# Fitting a helical minibinder to GreA

The target site on transcription elongation factor GreA, from Bacteria candidate phyla, mixes greasy and polar chemistry. Aromatic and aliphatic side chains lie among acidic residues and loops bearing proline, serine and threonine. A binder must cover the nonpolar surface while accommodating the polar groups around it.

Target sequence: MEKYYLTKKGLGRIEKEHKQLISFREAKTRGETPAIWHSEDVNPEYLAFQEDMSLLEARVSEYEKILRSVELIRKPPKTRRDEVNIGATVIFSVDEQEDTFTIVGSLETNPTEGRISNESLVGSAFMGAKVGDAVEVSSPVKVVYTIMEIRYEL

Starting binder: MSPQIMYEVHKALLFVSYFLKKGMAGNPKLQEMIRLLEEIEGKNEEENKEIIKRLFQLQREIEAQ

Predicted complex (target, then binder):
Amino acid sequence: MEKYYLTKKGLGRIEKEHKQLISFREAKTRGETPAIWHSEDVNPEYLAFQEDMSLLEARVSEYEKILRSVELIRKPPKTRRDEVNIGATVIFSVDEQEDTFTIVGSLETNPTEGRISNESLVGSAFMGAKVGDAVEVSSPVKVVYTIMEIRYEL
Amino acid sequence: MSPQIMYEVHKALLFVSYFLKKGMAGNPKLQEMIRLLEEIEGKNEEENKEIIKRLFQLQREIEAQ
Repeated sequence: MEKYYLTKKGLGRIEKEHKQLISFREAKTRGETPAIWHSEDVNPEYLAFQEDMSLLEARVSEYEKILRSVELIRKPPKTRRDEVNIGATVIFSVDEQEDTFTIVGSLETNPTEGRISNESLVGSAFMGAKVGDAVEVSSPVKVVYTIMEIRYEL
Repeated sequence: MSPQIMYEVHKALLFVSYFLKKGMAGNPKLQEMIRLLEEIEGKNEEENKEIIKRLFQLQREIEAQ
């Protein structure tokens, strides 16, 4: 069974998007353009969307699958905040140079903002590690990370 | 390899890790990045600088898709 880890904000976003897709499907079934654009976020170019009904139905179905299988990301108990778990922001060094990322579920990744999946190559290698641990990724190239700090800020 | 090159390798590894999870393993530019990362341990400092430049170029090309 597949689970989708989401922050509270992420779940709210998915619920909003699902509702919008339902509205679009209903309007498309009637042959109407949805009457919900009031800002640049919902502009005429977006409403000229080219999706046929089968693609829209597939998107609705995917959102419903996600919503049935959500697990909210929560801060771990204080006694377990000394190890990397989903939701952690990790400060680490690579060859004495510092970097940081936050481990999130696959639906909330953003490489520009430093959010990586707990299931990705690098993210999974960090899971369970503690401050001072050396974490190694060996393929496609060997990189060793030293964990300096773990924070839970979600 | 120098600390500066290792840092850029780490950044490229994060990029590859993200897009592999997104199901882009069939993307030929991502595959070239992986091959370049595999080669970097066997190269000298000058060769690695050229690899890093090529990794940057591939990353920009993937981001423009």

All structures and binding effects described here were computed, not measured. The 65-residue binder laid helix 1 across the site, while helix 2 and the following loop met the target around P140 and V141. Below, residues numbered up to 65 are the binder's, and higher numbers are the target's. Each variant was made from, and compared with, the incumbent, the best design up to that point.

## L14F

L14, on helix 1, rested against target F101 and V122. With phenylalanine there, predicted binding was much stronger, and the variant became the incumbent. F14 kept both partners and also reached F92 and Y145, so the larger ring probably filled an aromatic patch that leucine only partly covered. Nearby, F15 gained contact with P111 and T112, and S17 hydrogen-bonded to S120.

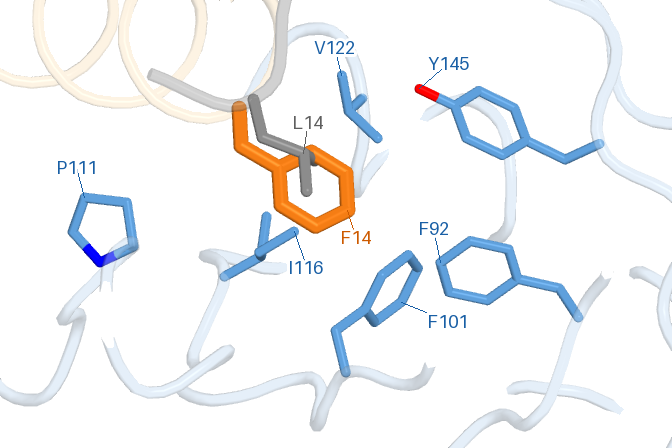
L14F, with the old side chain gray, the new one orange, and target residues including F92, F101, V122 and Y145 blue. Throughout, dashed lines are the polar contacts of just the one model drawn; the discussion ignores those that don't recur across predictions.

## Q4Y

Q4, near the start of helix 1, only grazed target Q97. Tyrosine was predicted to weaken binding. The ring found no stable partner, suggesting that bulk offered little here, and E41 lost its contact with V141.

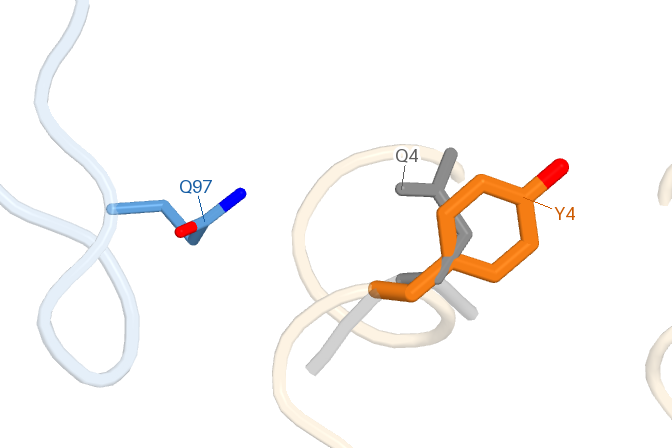
Q4Y beside target Q97.

## Y7N and F15L

On helix 1, Y7 lay against target Q97 and D99, and F15 against P111 and T112. Replacing both rings was computed to be highly unfavorable. No reliable binding arrangement emerged. Lost packing surface was a plausible cause, but neither substitution could be blamed individually.

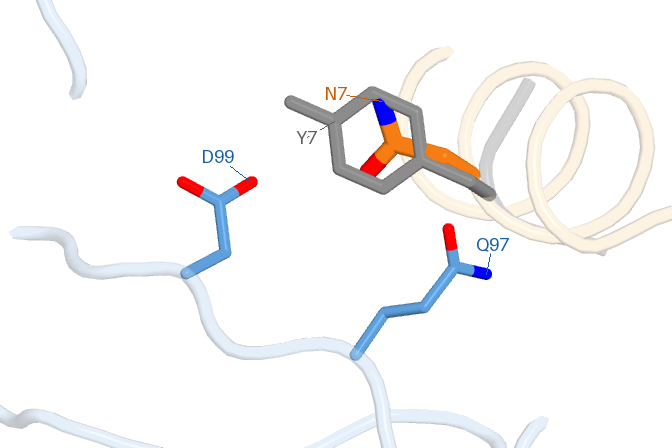
Y7N overlaid on the incumbent's pose, near target Q97 and D99.

## Y18Q

Y18, farther along helix 1, covered target loop residues T109 and P111. Predicted binding was far weaker with glutamine, and the binder could not be placed with confidence. Aromatic rings stack well against proline, an interaction that a flexible amide would probably reproduce poorly.

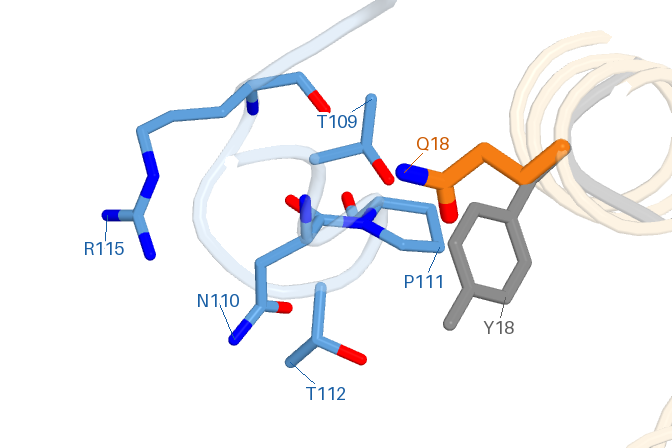
Y18Q overlaid on the incumbent's pose, near target T109, P111 and T112.

## Y18H and L37I

This variant changed Y18, over T109 and P111, together with helix 2 residue L37, which touched P140 and V141. The pair was predicted to diminish binding greatly. H18 retained both partners and hydrogen-bonded to T109, but I37 reached only P140. The binder shifted, pulling M6 off V94 and D95. Either the smaller ring or isoleucine's different branching could have disturbed the fit.

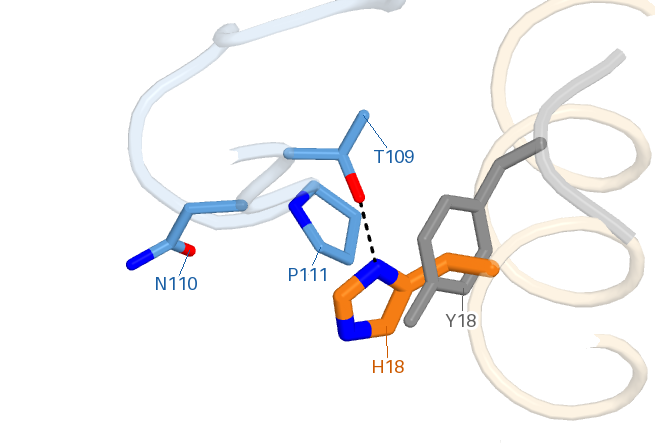
Y18H near target T109, N110 and P111.

## Y18N and L37M

The same positions, facing T109/P111 and P140/V141, next received asparagine and methionine. Predicted binding was weaker. M37 preserved leucine's contacts, while N18 kept P111, lost T109 and hydrogen-bonded to the S117 backbone. F15 also left P111 and T112. Reduced coverage of that loop may have mattered, although the substitutions were not separated.

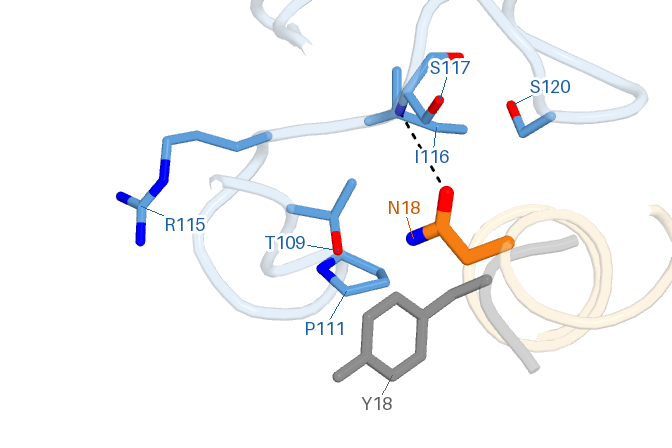
Y18N near target T109, P111 and S117.

## E38S and I40F

On helix 2, E38 leaned on target P140, and I40 just brushed V141. Together, these substitutions were computed to be very unfavorable. S38 scarcely reached P140, F40 made no lasting contact, and E41 lost its hold on V141 and the K142 backbone. F14 also lost F92, suggesting that the disturbance spread to the center of the interface.

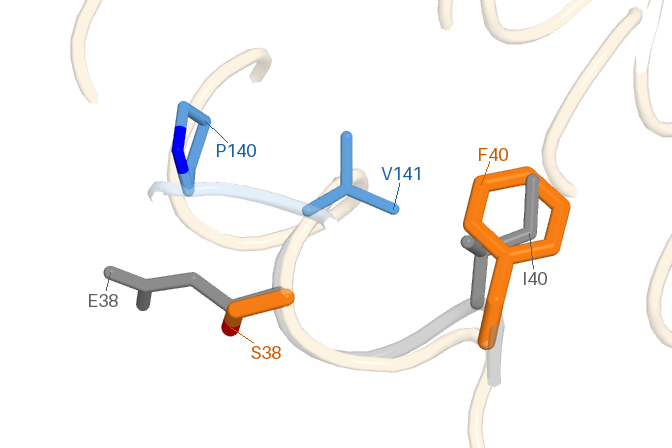
E38S and I40F beside target P140 and V141.

## Y18R

Arginine replaced the Y18 ring that lay on T109 and P111. This was predicted to weaken binding sharply, and no dependable pose was found. As with glutamine, a flexible polar chain seemed a poor substitute for tyrosine's broad face.

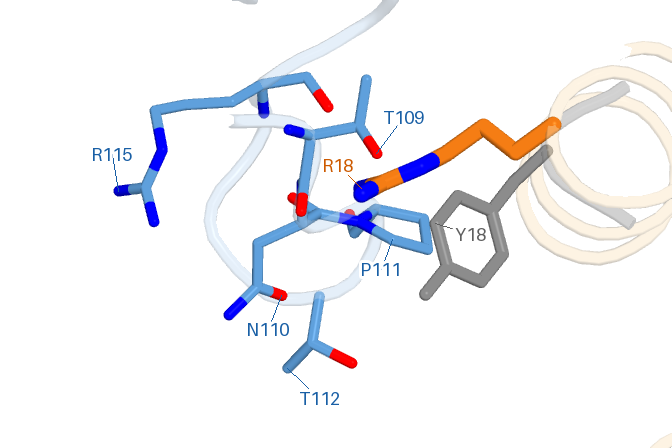
Y18R overlaid on the incumbent's pose, near target T109, P111 and R115.

## E38D

This substitution shortened E38, which touched P140, by one methylene while preserving its charge. Predicted binding became much weaker. D38 had no steady partner, and the binder moved, with M6 leaving V94 and D95 for V141. Glutamate's reach may have mattered, and aspartate's lower helix propensity could have added to the cost.

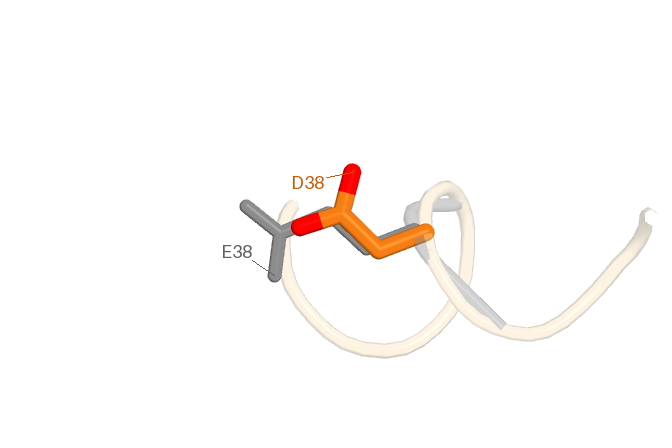
E38D, with the incumbent overlaid on the new pose and no target residue close enough to draw.

## Y7F and K21E

Y7 contacted target Q97 and D99, while K21, late in helix 1, formed a salt bridge with E119. The combination was predicted to strengthen binding and became the incumbent. F7 kept tyrosine's packing. E21 hydrogen-bonded to S117, and neighboring K22 to the S106 backbone. These bonds may have outweighed the lost salt bridge and the like charges now close together at E21 and E119.

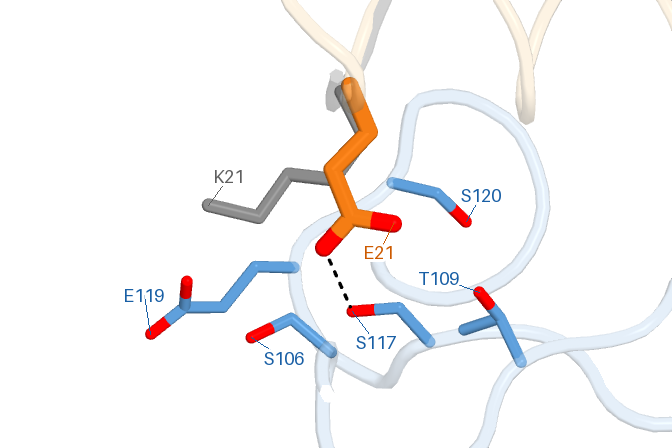
K21E near target S106, S117, E119 and S120.

## Q4F

Phenylalanine replaced Q4 and its marginal contact with Q97. The substitution was computed to be unfavorable. F4 did settle against Q97, but M6 lost V94, and F15 lost P111 and T112. As with tyrosine, a ring at this edge position came with lost packing elsewhere.

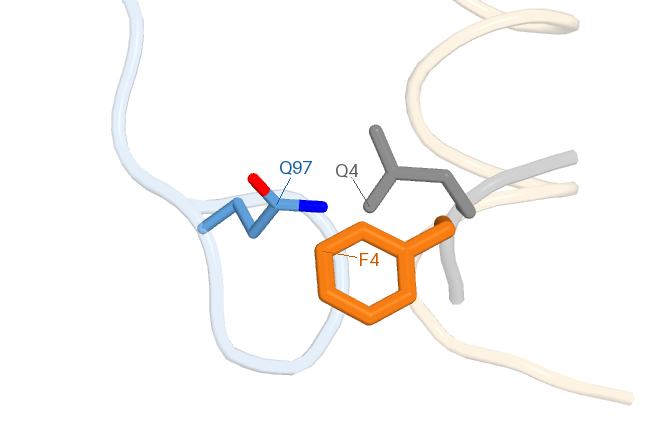
Q4F beside target Q97.

## V9P and E41M

V9 in helix 1 and E41 in the loop both touched target V141. Predicted binding was far weaker with the pair replaced, and the model gave no trustworthy complex. Proline lacks the amide hydrogen needed within a helix, making V9P a natural suspect, though E41M may have contributed.

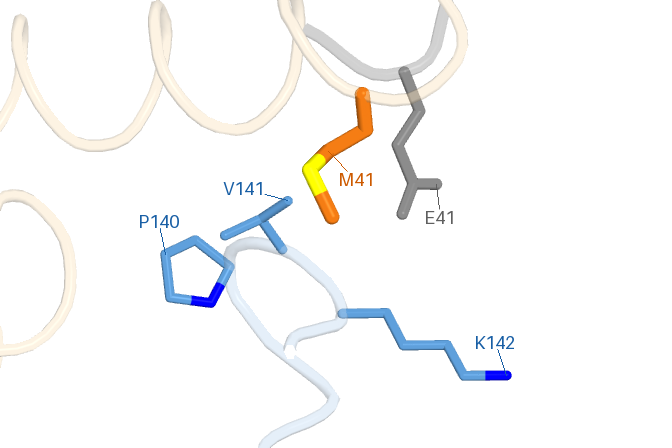
E41M overlaid on the incumbent's pose, near target P140, V141 and K142.

## F7Y

Restoring the hydroxyl to F7, which lay on Q97 and D99, left predicted binding essentially unchanged, and the incumbent stayed. Y7 added a hydrogen bond to D99, perhaps merely replacing bonds to water. Because this reversal isolated position 7, it pointed to K21E as the source of the earlier paired gain.

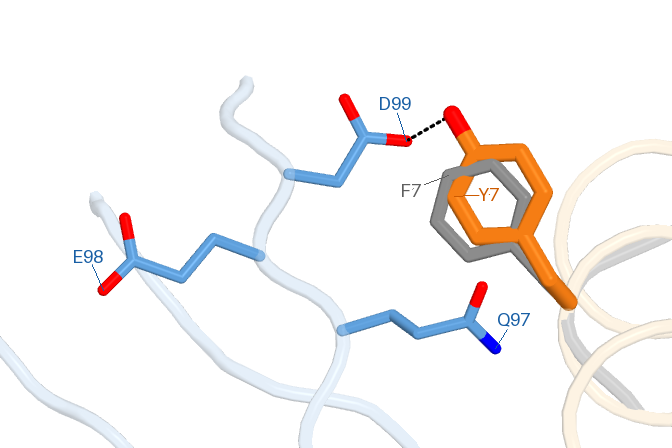
F7Y near target Q97, E98 and D99.

## Q4E

Q4, at the fringe of Q97, was exchanged for similarly sized glutamate. The computed effect on binding was negligible, so Q4 was retained. E4 also only skimmed Q97, consistent with an exposed position that tolerated charge better than rings.

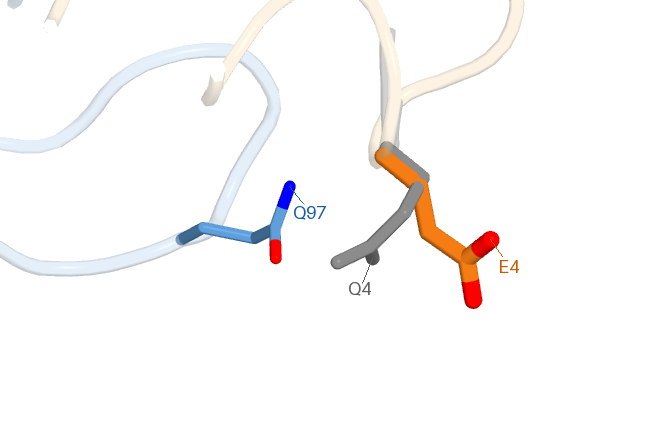
Q4E beside target Q97.

## F7H and E21Y

F7 packed against Q97 and D99, and E21 hydrogen-bonded to S117. Changing both was predicted to diminish binding substantially. Y21 spread across S106, S117, E119 and S120 and hydrogen-bonded to E119. However, H7 lost Q97, and the P3–Q97 and H10–Y145 hydrogen bonds disappeared. The added contacts apparently could not offset disruption along helix 1.

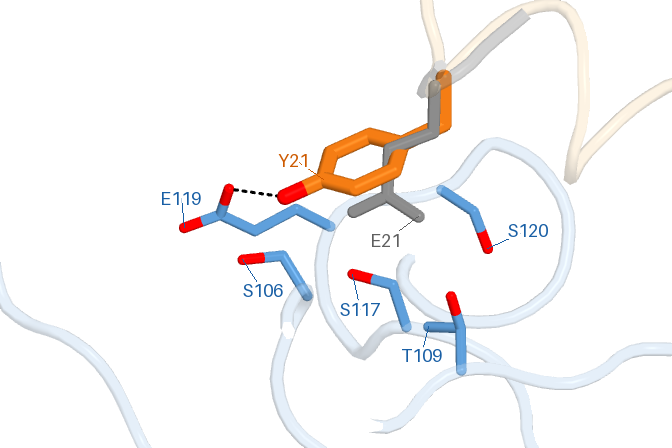
E21Y near target S106, S117, E119 and S120.

## H10Q

H10, central to helix 1, nestled against F92, V94, D99 and Y145, hydrogen-bonding to the last two. Glutamine made predicted binding weaker. Q10 kept most of the packing and the bond to D99, but not the bond to Y145. Histidine's rigid ring probably served both polar partners better.

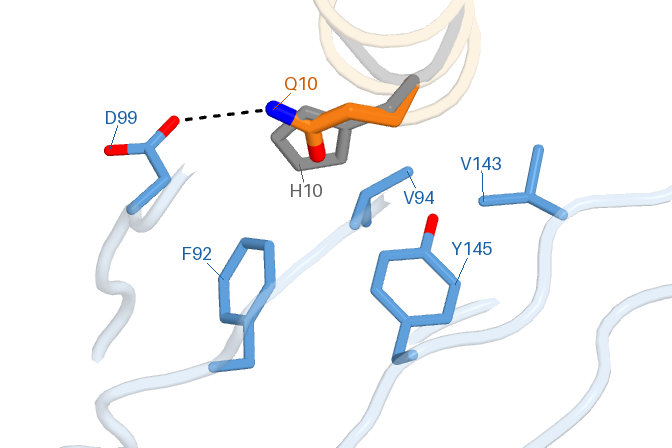
H10Q among target F92, V94, D99, V143 and Y145.

## K22Y and E38L

K22 hydrogen-bonded to the target's S106 backbone, and E38 rested on P140. This pair was computed to be strongly unfavorable. Y22 made no persistent contact, and the F15–P111, F15–T112 and E41–V141 contacts vanished. L38 still touched P140, so that contact alone was evidently insufficient, but the individual effects remained unresolved.

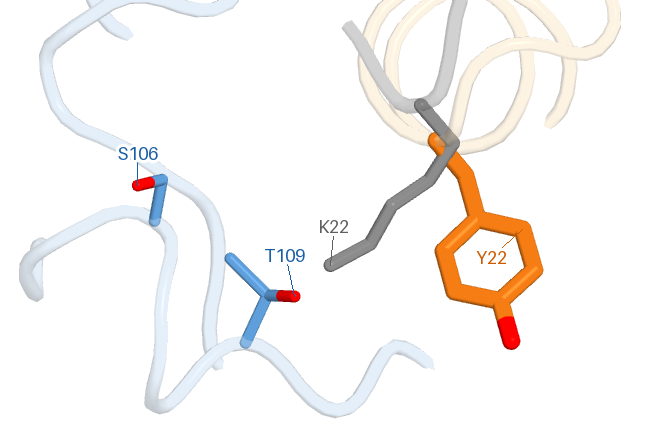
K22Y near target S106 and T109.

## L13E and E21Q

L13 sat among target V122, V137, P140 and V143, while E21 bonded to S117. Predicted binding was much weaker after both were replaced. E13 lost all steady contact, Q21 bonded to the S106 backbone instead, and the binder shifted. Putting a charge into a nonpolar cluster was the likelier cause, although it was not tested alone.

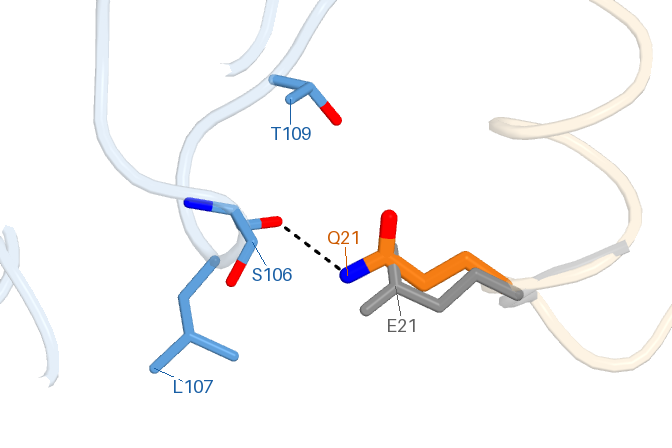
E21Q near target S106, L107 and T109, with the incumbent overlaid on the new pose.

## H10A and K22S

H10 bridged D99 and Y145, and K22 reached the S106 backbone. Shortening both was predicted to weaken binding markedly. A10 still touched V94 and Y145, with a backbone hydrogen bond to the latter, but lost F92 and D99. S22 had no stable partner, and the K11–D99 salt bridge broke. Both truncations plausibly contributed.

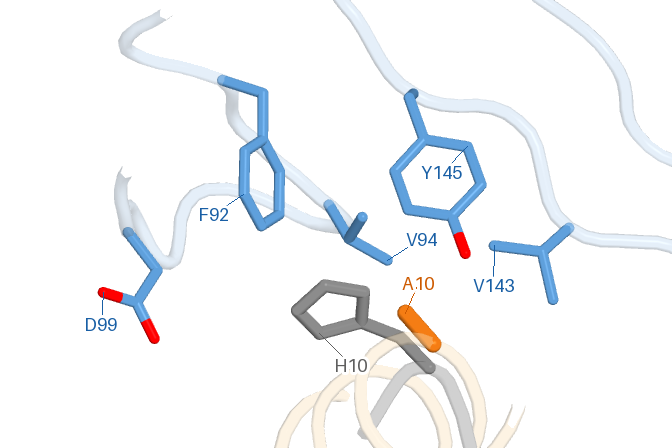
H10A among target F92, V94, D99, V143 and Y145.

## The final design

The best design carried Y7F, L14F and K21E. Its predicted binding was much stronger than that of the start, with a confidently modelled interface.

Final binder: MSPQIMFEVHKALFFVSYFLEKGMAGNPKLQEMIRLLEEIEGKNEEENKEIIKRLFQLQREIEAQ

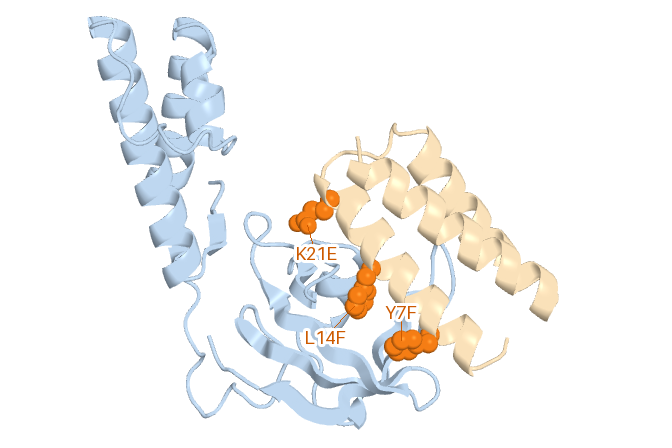
The final complex, with the target pale blue, the binder pale orange and the substituted side chains as orange spheres.

## What this target wants

The predictions favored a helix 1 with a close-fitting core: phenylalanine at 14 against F92, F101, V122 and Y145, leucine at 13 in the aliphatic cluster, and histidine at 10 linking D99 and Y145. Rings flanked this core, with phenylalanine or tyrosine at 7, and F15 and Y18 over the P111 loop. At the polar end, glutamate at 21 was preferred to lysine despite nearby E119, with K22 reaching S106. V9, L37, E38 and E41 held the P140–V141 loop.

The predictions argued against rings at 4, smaller or flexible polar replacements for Y18, and shortening E38. Paired variants also cautioned, less conclusively, against charge at 13 and proline within helix 1. Extra contacts were no guarantee of stronger predicted binding, particularly when established ones were lost elsewhere.